Minibinder variants against 5-deoxy-glucuronate isomerase

A tyrosine set between two nearby leucines, in a loop near the end of the chain, marks this site on 5-deoxy-glucuronate isomerase from Caldivirga. Other aromatic loop residues and several strands complete the surface. All structures and binding outcomes here were computed, and none was measured in an assay.

The target sequence: MHVRYRDYHKVDDEWVRVFEDGYFRLSSIATSRRVVSTANAADGEALLFALRGSMRVNGVSMGSFDVAYLPRGMSVSVELEPNTIAYLAESWAEGGGEFYVKRREAVRPVVSGVPPYERRVYTMIGEGDSAYSFLMGYTEGATGNWTSYPPHRHDGKPEAYIFYGIDPGFAVQLVLSEDEEEAYVVHDFDVVLIRRGYHPNVASTINSVNYAWVIAAPRGQRTLSVNMHPLYSNLPMGQTHLRLRG

The starting 93-residue minibinder: SHLDELQINFIPTDNGGYQFNLLIVFKKESEAGKKEAYEIVKQVYKDFYGDEDLEDAETLEDVVKELKKKANAYVVAYPPDDSMVVVVIIRKN

Computed backbone of the complex, before any changes:
Amino acid sequence: MHVRYRDYHKVDDEWVRVFEDGYFRLSSIATSRRVVSTANAADGEALLFALRGSMRVNGVSMGSFDVAYLPRGMSVSVELEPNTIAYLAESWAEGGGEFYVKRREAVRPVVSGVPPYERRVYTMIGEGDSAYSFLMGYTEGATGNWTSYPPHRHDGKPEAYIFYGIDPGFAVQLVLSEDEEEAYVVHDFDVVLIRRGYHPNVASTINSVNYAWVIAAPRGQRTLSVNMHPLYSNLPMGQTHLRLRG
Amino acid sequence: SHLDELQINFIPTDNGGYQFNLLIVFKKESEAGKKEAYEIVKQVYKDFYGDEDLEDAETLEDVVKELKKKANAYVVAYPPDDSMVVVVIIRKN
Repeated sequence: MHVRYRDYHKVDDEWVRVFEDGYFRLSSIATSRRVVSTANAADGEALLFALRGSMRVNGVSMGSFDVAYLPRGMSVSVELEPNTIAYLAESWAEGGGEFYVKRREAVRPVVSGVPPYERRVYTMIGEGDSAYSFLMGYTEGATGNWTSYPPHRHDGKPEAYIFYGIDPGFAVQLVLSEDEEEAYVVHDFDVVLIRRGYHPNVASTINSVNYAWVIAAPRGQRTLSVNMHPLYSNLPMGQTHLRLRG
Repeated sequence: SHLDELQINFIPTDNGGYQFNLLIVFKKESEAGKKEAYEIVKQVYKDFYGDEDLEDAETLEDVVKELKKKANAYVVAYPPDDSMVVVVIIRKN
């Protein structure tokens, strides 16, 4: 079952739950004024990031696209500026860790694929970063291009796509499995939760498609390994941030 | 025209063939839009496969059903909300 979530980011200065899918939960806040709140990893781990605006997390200033990692058991102060849209992703963790911030500006993107599926991929929380379940980053496509392409899948590793920078245009998110074929028209801050299937997307001719991708991998499966769709095996791959045939 | 988006891609494959991608989007589903999409998708079918199997295909849904039978084609045609999206992907060796 694949679900598109929208209209959750109404500007009301309150955290709202976007989805809860077993151990993987996503919450969002959209601010009209400065808001002070608390984020808590509880008995799991959490990621905290903004797609618009800025915030101070555990005393650390963060701009849009910076990512904070909250280890198990940690509660932190979150001070959000007006006109901020921020997210808290929660997942399981089997142990402790340390708080850290990954800066968007410190991450060198991989220019992945070739036209018409060339895109920039910023791996913010990768296989080499300290986390128990999370892999996370940003993908930014070119105008009218595909991303998440050639089509690939990683069944059993739930993934959320959170779209940005699309308006006033649109993009199409596909989710393709053996017995279900779904297409979602997406706009800014739409979320698609992908549990299984191939999941390519494509922008309209007036915009690019851009999104945060958050994977909450089950125990023992925290890799960027994917299976490529066999009908697309002869398409040029270019560079990639993925582990093929993982 | 009732289309909000029409995209066509030809992507060369490593073995000398190509992949054809078609994307049709209407932000709001309508009978006029369905007829327009039908004519486009029907012509694509004819270009790749001829029209022998299309005698009974009078709607977009009929042509999509015939395309889904082709081993080298992949088709999604659904309005998940008020919109209509048609994606046709055909591999040609």

That tyrosine, the target's Tyr232, lay against the binder's Gln19 and Ile89, on two of the four binder strands facing the site. Each candidate was made from the current lead, the best design up to that point. All mutations were in the binder, and residues numbered above 100 belong to the target.

The first candidate combined N21L and P80S. Asn21, on strand 2, had hydrogen-bonded to the target's Tyr149, while Pro80, on strand 3, had no lasting contact. What the pair did to predicted binding was strengthen it greatly, and both were kept. Leu21 lay against Trp146 and Tyr149. Ser80 touched Tyr184 and hydrogen-bonded to the target's Arg4 and Val185 backbone, and the binder's Tyr78 reached Glu182. Serine can donate hydrogen bonds where proline cannot, which may have helped, though neither mutation was tested alone.

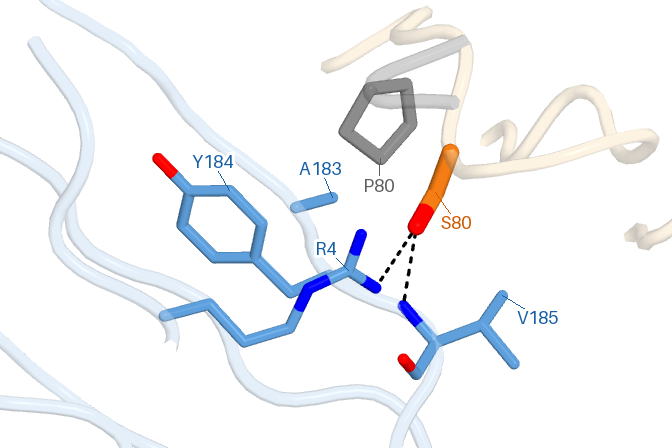
P80S, with the old side chain gray, the new one orange, and target residues Arg4, Ala183, Tyr184 and Val185 blue. Throughout, dashed lines are the polar contacts of just the one model drawn; the discussion ignores those that don't recur across predictions.

S80Q then replaced that serine, the partner of the target's Arg4, Tyr184 and Val185. So mutated, the binder was predicted to bind less strongly. Gln80 touched all three but lost the hydrogen bonds, suggesting that a short polar side chain better matched the distance to the target strand.

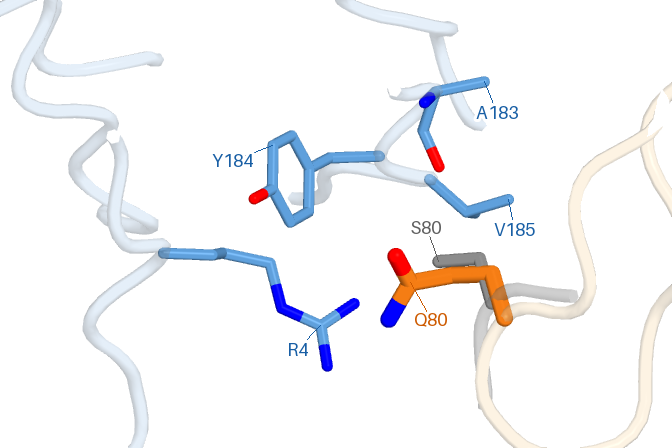
S80Q beside target residues Arg4, Ala183, Tyr184 and Val185.

I89D changed the strand 4 isoleucine that rested on Tyr232. The computed verdict was severely detrimental. The binder could not be placed reliably, leaving no contacts to inspect. In these surroundings, partly burying a charge may have cost more than it returned.

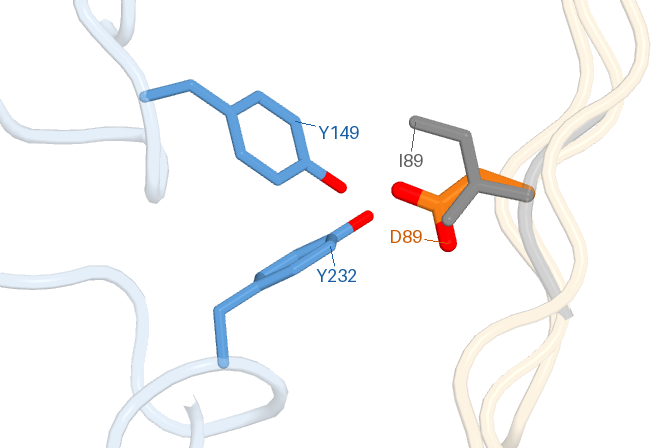
I89D overlaid on the lead's pose, with target Tyr149 and Tyr232.

E5R came with L23Y. Glu5, on strand 1, had touched Phe170 and Ser204 and hydrogen-bonded to Thr205, while Leu23, on strand 2, met Val202. With both installed, the design proved a far inferior binder in the model, with no dependable placement. Disrupting the bonds to Thr205 or crowding Val202 with a ring could each have been responsible.

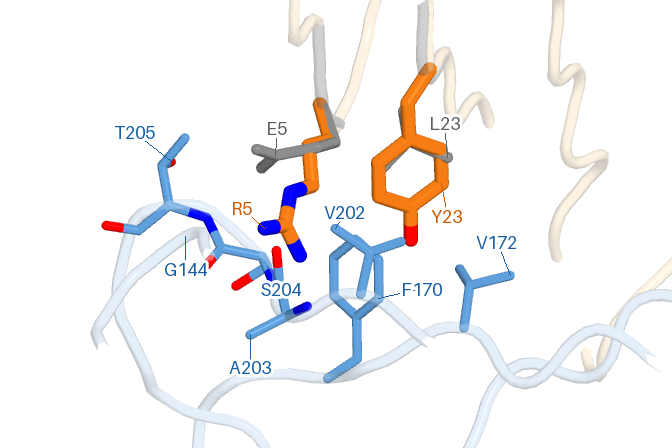
E5R and L23Y overlaid on the lead's pose, near target Phe170, Val172, Val202 and Thr205.

Q7I and V85S altered Gln7, on strand 1, which bonded to the Ala203 backbone and touched Thr205, and Val85, on strand 4, which sat against Val172 and Ala183. Compared with the current lead, they produced much looser predicted binding. No convincing complex emerged. Isoleucine's side chain cannot hydrogen-bond and serine covers a nonpolar patch poorly, so either could have contributed.

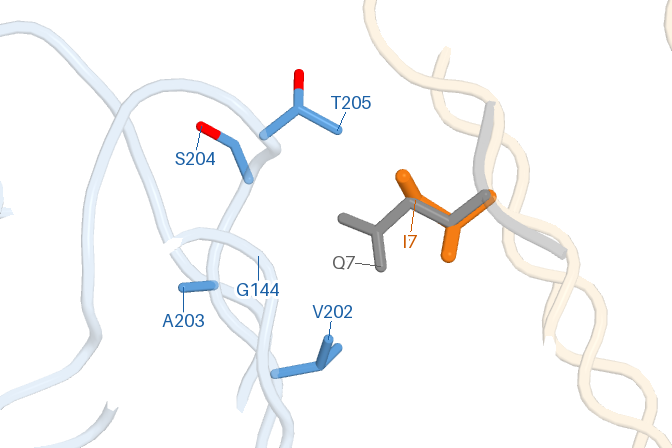
Q7I overlaid on the lead's pose, near target Ala203, Ser204 and Thr205.

The next candidate carried I11V, P12F and Y74A. On strand 1, Ile11 had nestled among Pro116, Tyr117 and Leu235, and Pro12 grazed Leu235 and Pro236. Tyr74, on strand 3, lay on Leu176 and Glu181. Together the mutations left predicted binding about as it was, and were not kept. Val11 retained the isoleucine's partners, Phe12 brushed Pro236, and Ala74 only skimmed Tyr232. The ring at position 74 seemed dispensable, although opposing effects may have cancelled.

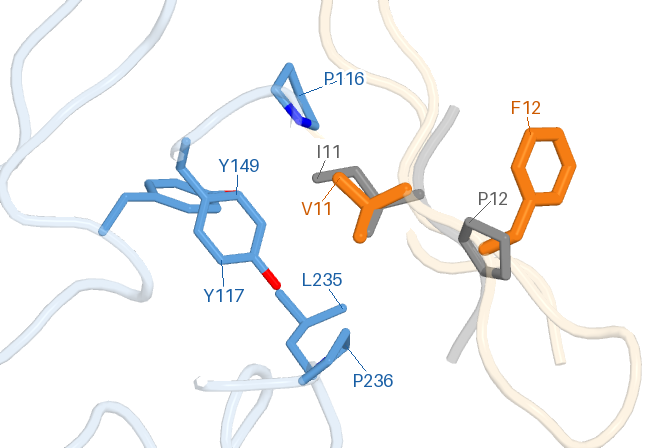
I11V and P12F with target Pro116, Tyr117, Leu235 and Pro236.

I11T changed only the isoleucine among Pro116, Tyr117 and Leu235. With this mutation, the binder was expected to hold the target far less strongly, and its position became uncertain. Threonine is close to valine in shape, so the likely problem was its hydroxyl in a nonpolar setting.

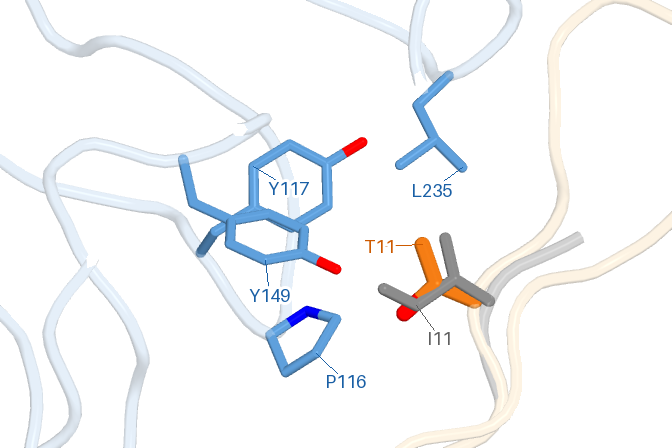
I11T overlaid on the lead's pose, among target Pro116, Tyr117, Tyr149 and Leu235.

Q19M, Y74L and R91F were tried together. Gln19, on strand 2, had bonded to Tyr149 and touched Tyr232 and Leu235. Tyr74 met Leu176 and Glu181, and Arg91, on strand 4, met Leu231. The predicted verdict was beneficial, and this became the current lead. Met19 fitted against Tyr149, Tyr232 and Leu235, Leu74 against Leu176, and Phe91 against Leu231 and Tyr232. The binder's Asn15 also reached Asn234, while Ile11 lost Tyr117. More nonpolar cover around Tyr232 plausibly helped, but no single mutation could be credited.

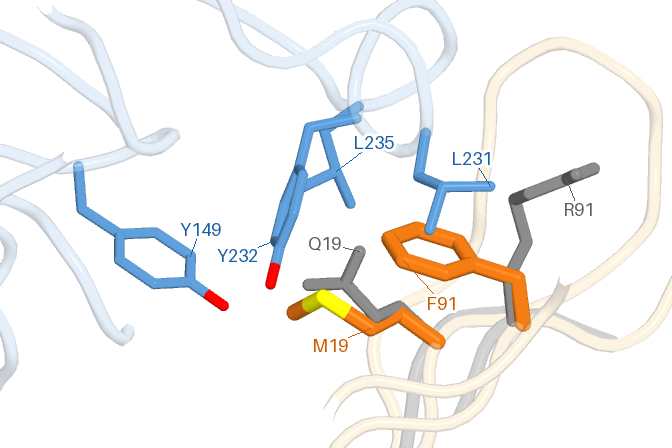
Q19M and R91F with target Tyr149, Leu231, Tyr232 and Leu235.

N15H and V76H replaced the loop asparagine touching Asn234 and the strand 3 valine touching Glu181. With the histidines installed, the design was modelled as an inferior binder. His15 had no stable partner. His76 touched Leu176 and bonded to Glu181, but the binder's Lys68 lost its salt bridge to that glutamate, Tyr78 left Glu182, and Leu74 shifted from Leu176 to Leu231 and Tyr232. The losses apparently outweighed the gains.

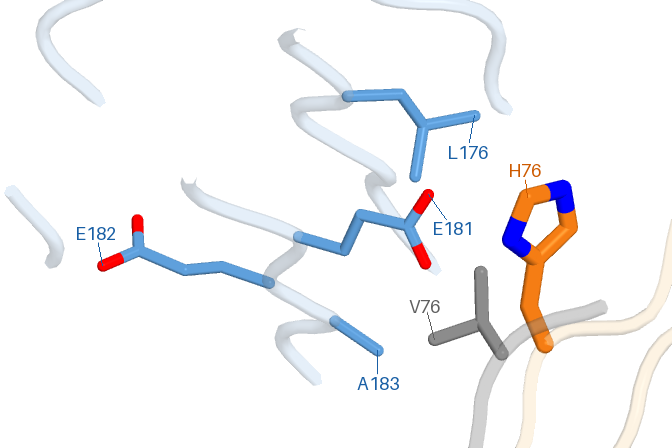
V76H beside target Leu176, Glu181, Glu182 and Ala183.

L74E and V87I changed the leucine on Leu176 and the strand 4 valine on Leu174. Against the current lead, they produced looser computed binding. Glu74 hydrogen-bonded to Tyr232 and the binder's Val76 took over Leu176, while Ile87 made no consistent contact. The new bond may not have repaid the lost nonpolar packing.

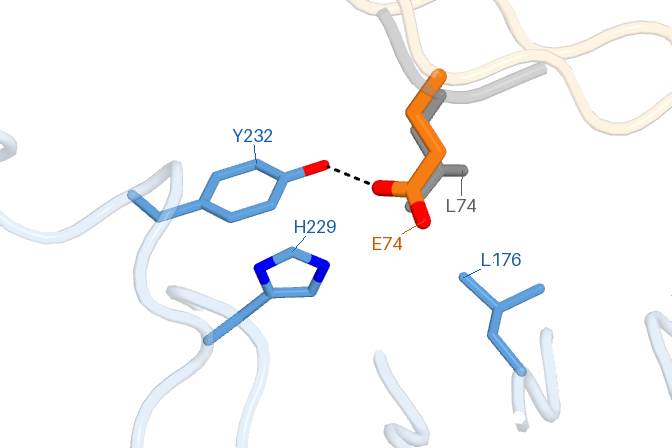
L74E with target Leu176, His229 and Tyr232.

P12F was then tested alone, replacing the proline that grazed Leu235 and Pro236. What it did to modelled binding was weaken it. Phe12 scarcely reached Pro236, and the binder's Asp14 stopped packing against Asn234, although Ile11 regained Tyr117 and Val76 met Leu176. Proline may have helped shape the adjoining loop, an effect perhaps masked earlier by the companion mutations or the different lead.

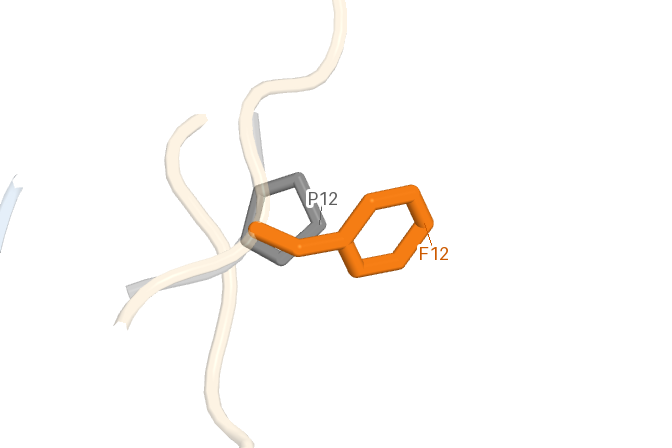
P12F, with no target residue near enough to draw.

I11W, P79W and D81Y altered Ile11, then against Pro116 and Leu235, Pro79, which skimmed Ala183 from strand 3, and the loop residue Asp81, salt-bridged to the target's Arg4 and Arg6. Mutated this way, the binder was predicted to bind far less strongly. It found no reliable orientation, possibly because of the added bulk, the missing negative charge, or both.

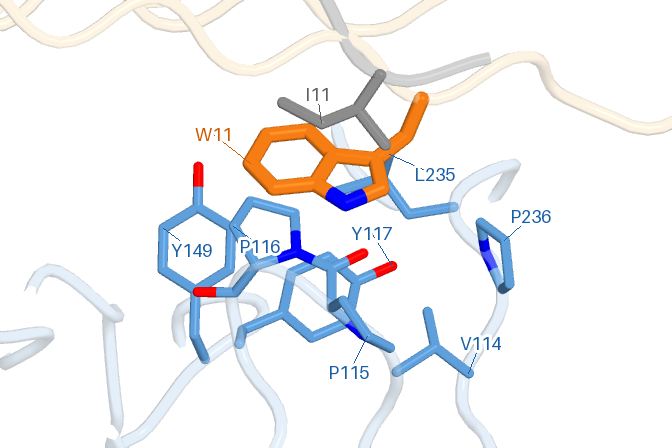
I11W overlaid on the lead's pose, among target Pro116, Tyr117, Tyr149 and Leu235.

I89D was applied to the current lead, where Ile89 still rested on Tyr232. The computed verdict was beneficial, and the mutation was carried forward. Asp89 stayed against Tyr232 and hydrogen-bonded to both it and Tyr149. Leu74 gained His229 and Tyr232, and Ile11 recovered Tyr117. Only Q19M, Y74L and R91F separated this candidate from the earlier I89D variant, so together they had reversed the aspartate's effect. Perhaps removing Gln19 freed the Tyr149 hydroxyl for a new partner.

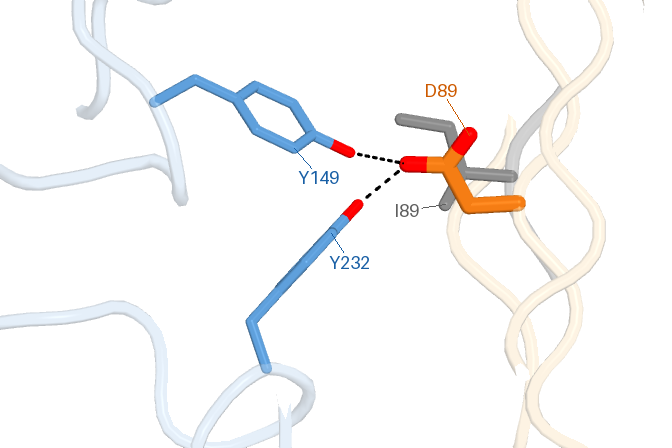
I89D with target Tyr149 and Tyr232.

Q7Y, I11W and L74V followed. Gln7 had bonded to the Ala203 backbone, Ile11 sat among Pro116, Tyr117 and Leu235, and Leu74 touched His229 and Tyr232. With all three installed, the design was a much inferior binder by prediction, and its contacts could not be trusted. Both Trp11 candidates had fared alike, which suggested crowding there, though neither isolated it.

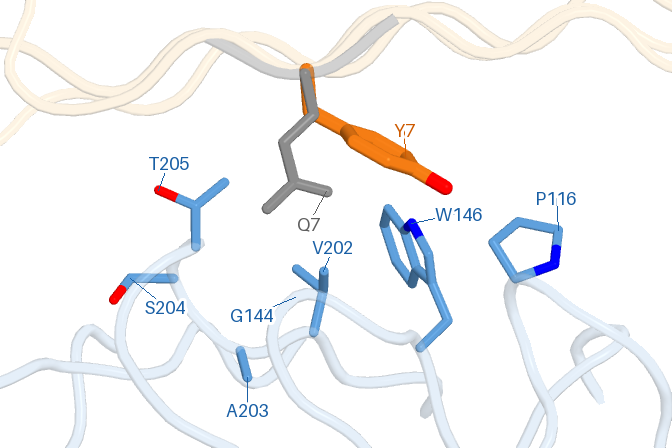
Q7Y overlaid on the lead's pose, near target Trp146, Val202, Ala203 and Thr205.

N9A trimmed a strand 1 asparagine that touched Pro116. Compared with the current lead, it produced roughly equivalent predicted binding and was not adopted. Ala9 had no persistent contact, so the asparagine had probably contributed little.

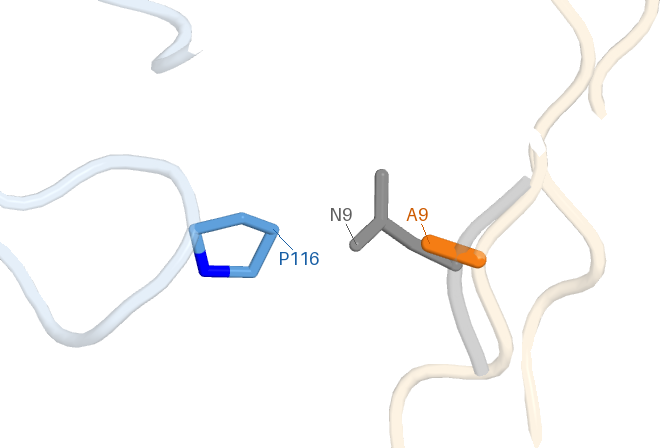
N9A beside target Pro116.

T13L, D14N and P79L came as a set. Thr13, on strand 1, and Asp14, in the following loop, had both touched Asn234, the latter also bonding backbone to backbone, while Pro79 skimmed Ala183. Their effect on predicted binding was to weaken it sharply. No well-defined complex formed in the model, and the old contacts did not reveal which mutation was responsible.

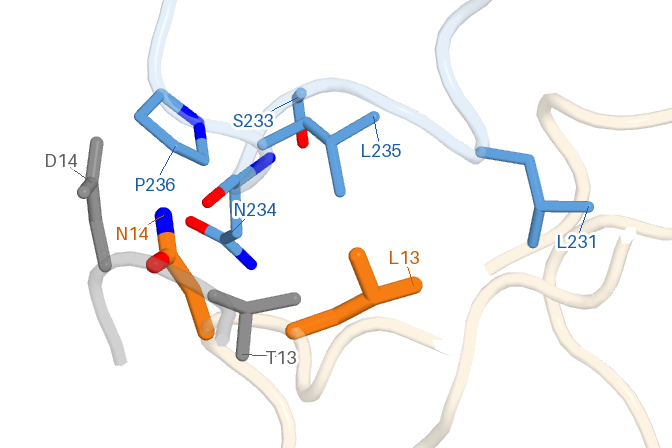
D14N and T13L overlaid on the lead's pose, near target Leu231, Asn234 and Leu235.

A77I enlarged a strand 3 alanine that only just reached Glu181. So changed, the binder was expected to bind about as strongly, and the current lead stood. Ile77 made no regular contact, consistent with a position outside the working interface.

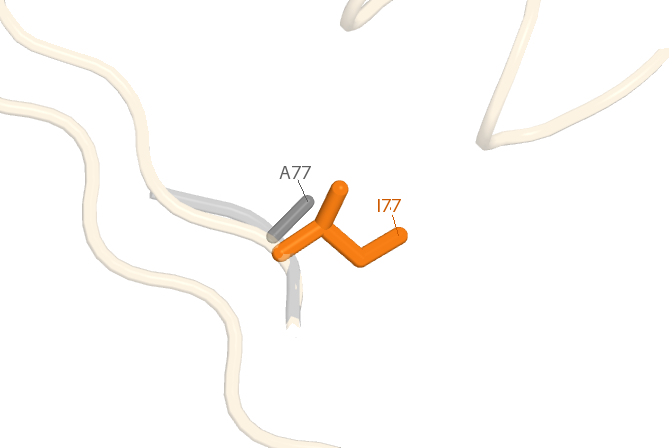
A77I, with no target residue close enough to show.

D14N and L21N changed the aspartate paired with Asn234 and the leucine lying on Trp146. The predicted verdict was inconsequential, and neither was kept. Asn14 preserved the backbone pairing and added a bond to the Asn234 backbone, while Asn21 touched and hydrogen-bonded to Trp146. Both positions appeared tolerant, which pointed tentatively to T13L or P79L in the earlier triple mutation.

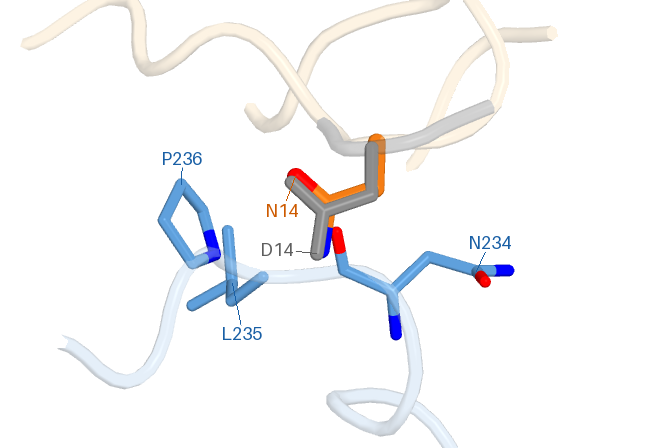
D14N with target Asn234, Leu235 and Pro236.

The best design overall carried Q19M, N21L, Y74L, P80S, I89D and R91F. It was predicted to bind far better than the start, with a confidently modelled interface.

Its sequence: SHLDELQINFIPTDNGGYMFLLLIVFKKESEAGKKEAYEIVKQVYKDFYGDEDLEDAETLEDVVKELKKKANALVVAYPSDDSMVVVVDIFKN

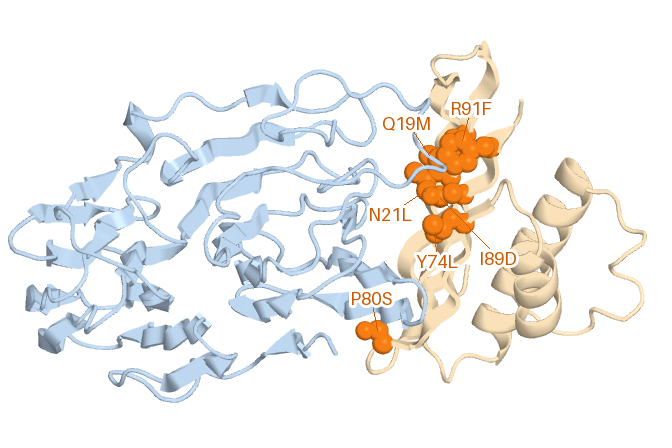
The whole final complex, with the target pale blue, the binder pale orange, and side chains that differ from the start as orange spheres.

The predictions favored a nonpolar rim around the target's Tyr232, supplied as a group by the binder's Met19, Leu74 and Phe91, with Asp89 bonding to Tyr149 and Tyr232. That aspartate was favored only with the rim present. They also favored a modest aliphatic side chain at binder position 11, facing Pro116, Tyr117 and Leu235, and a small hydrogen-bonding one at 80, beside the Val185 backbone. The binder's Glu5, Gln7, Leu23, Asp81 and Val85 looked worth preserving, though they were changed only in combinations, while positions 9, 14, 21 and 77 showed some latitude. The predictions went against threonine at 11, glutamine at 80 and phenylalanine alone at 12, and, with less certain attribution, against tryptophan at 11, glutamate at 74 and histidine at 76.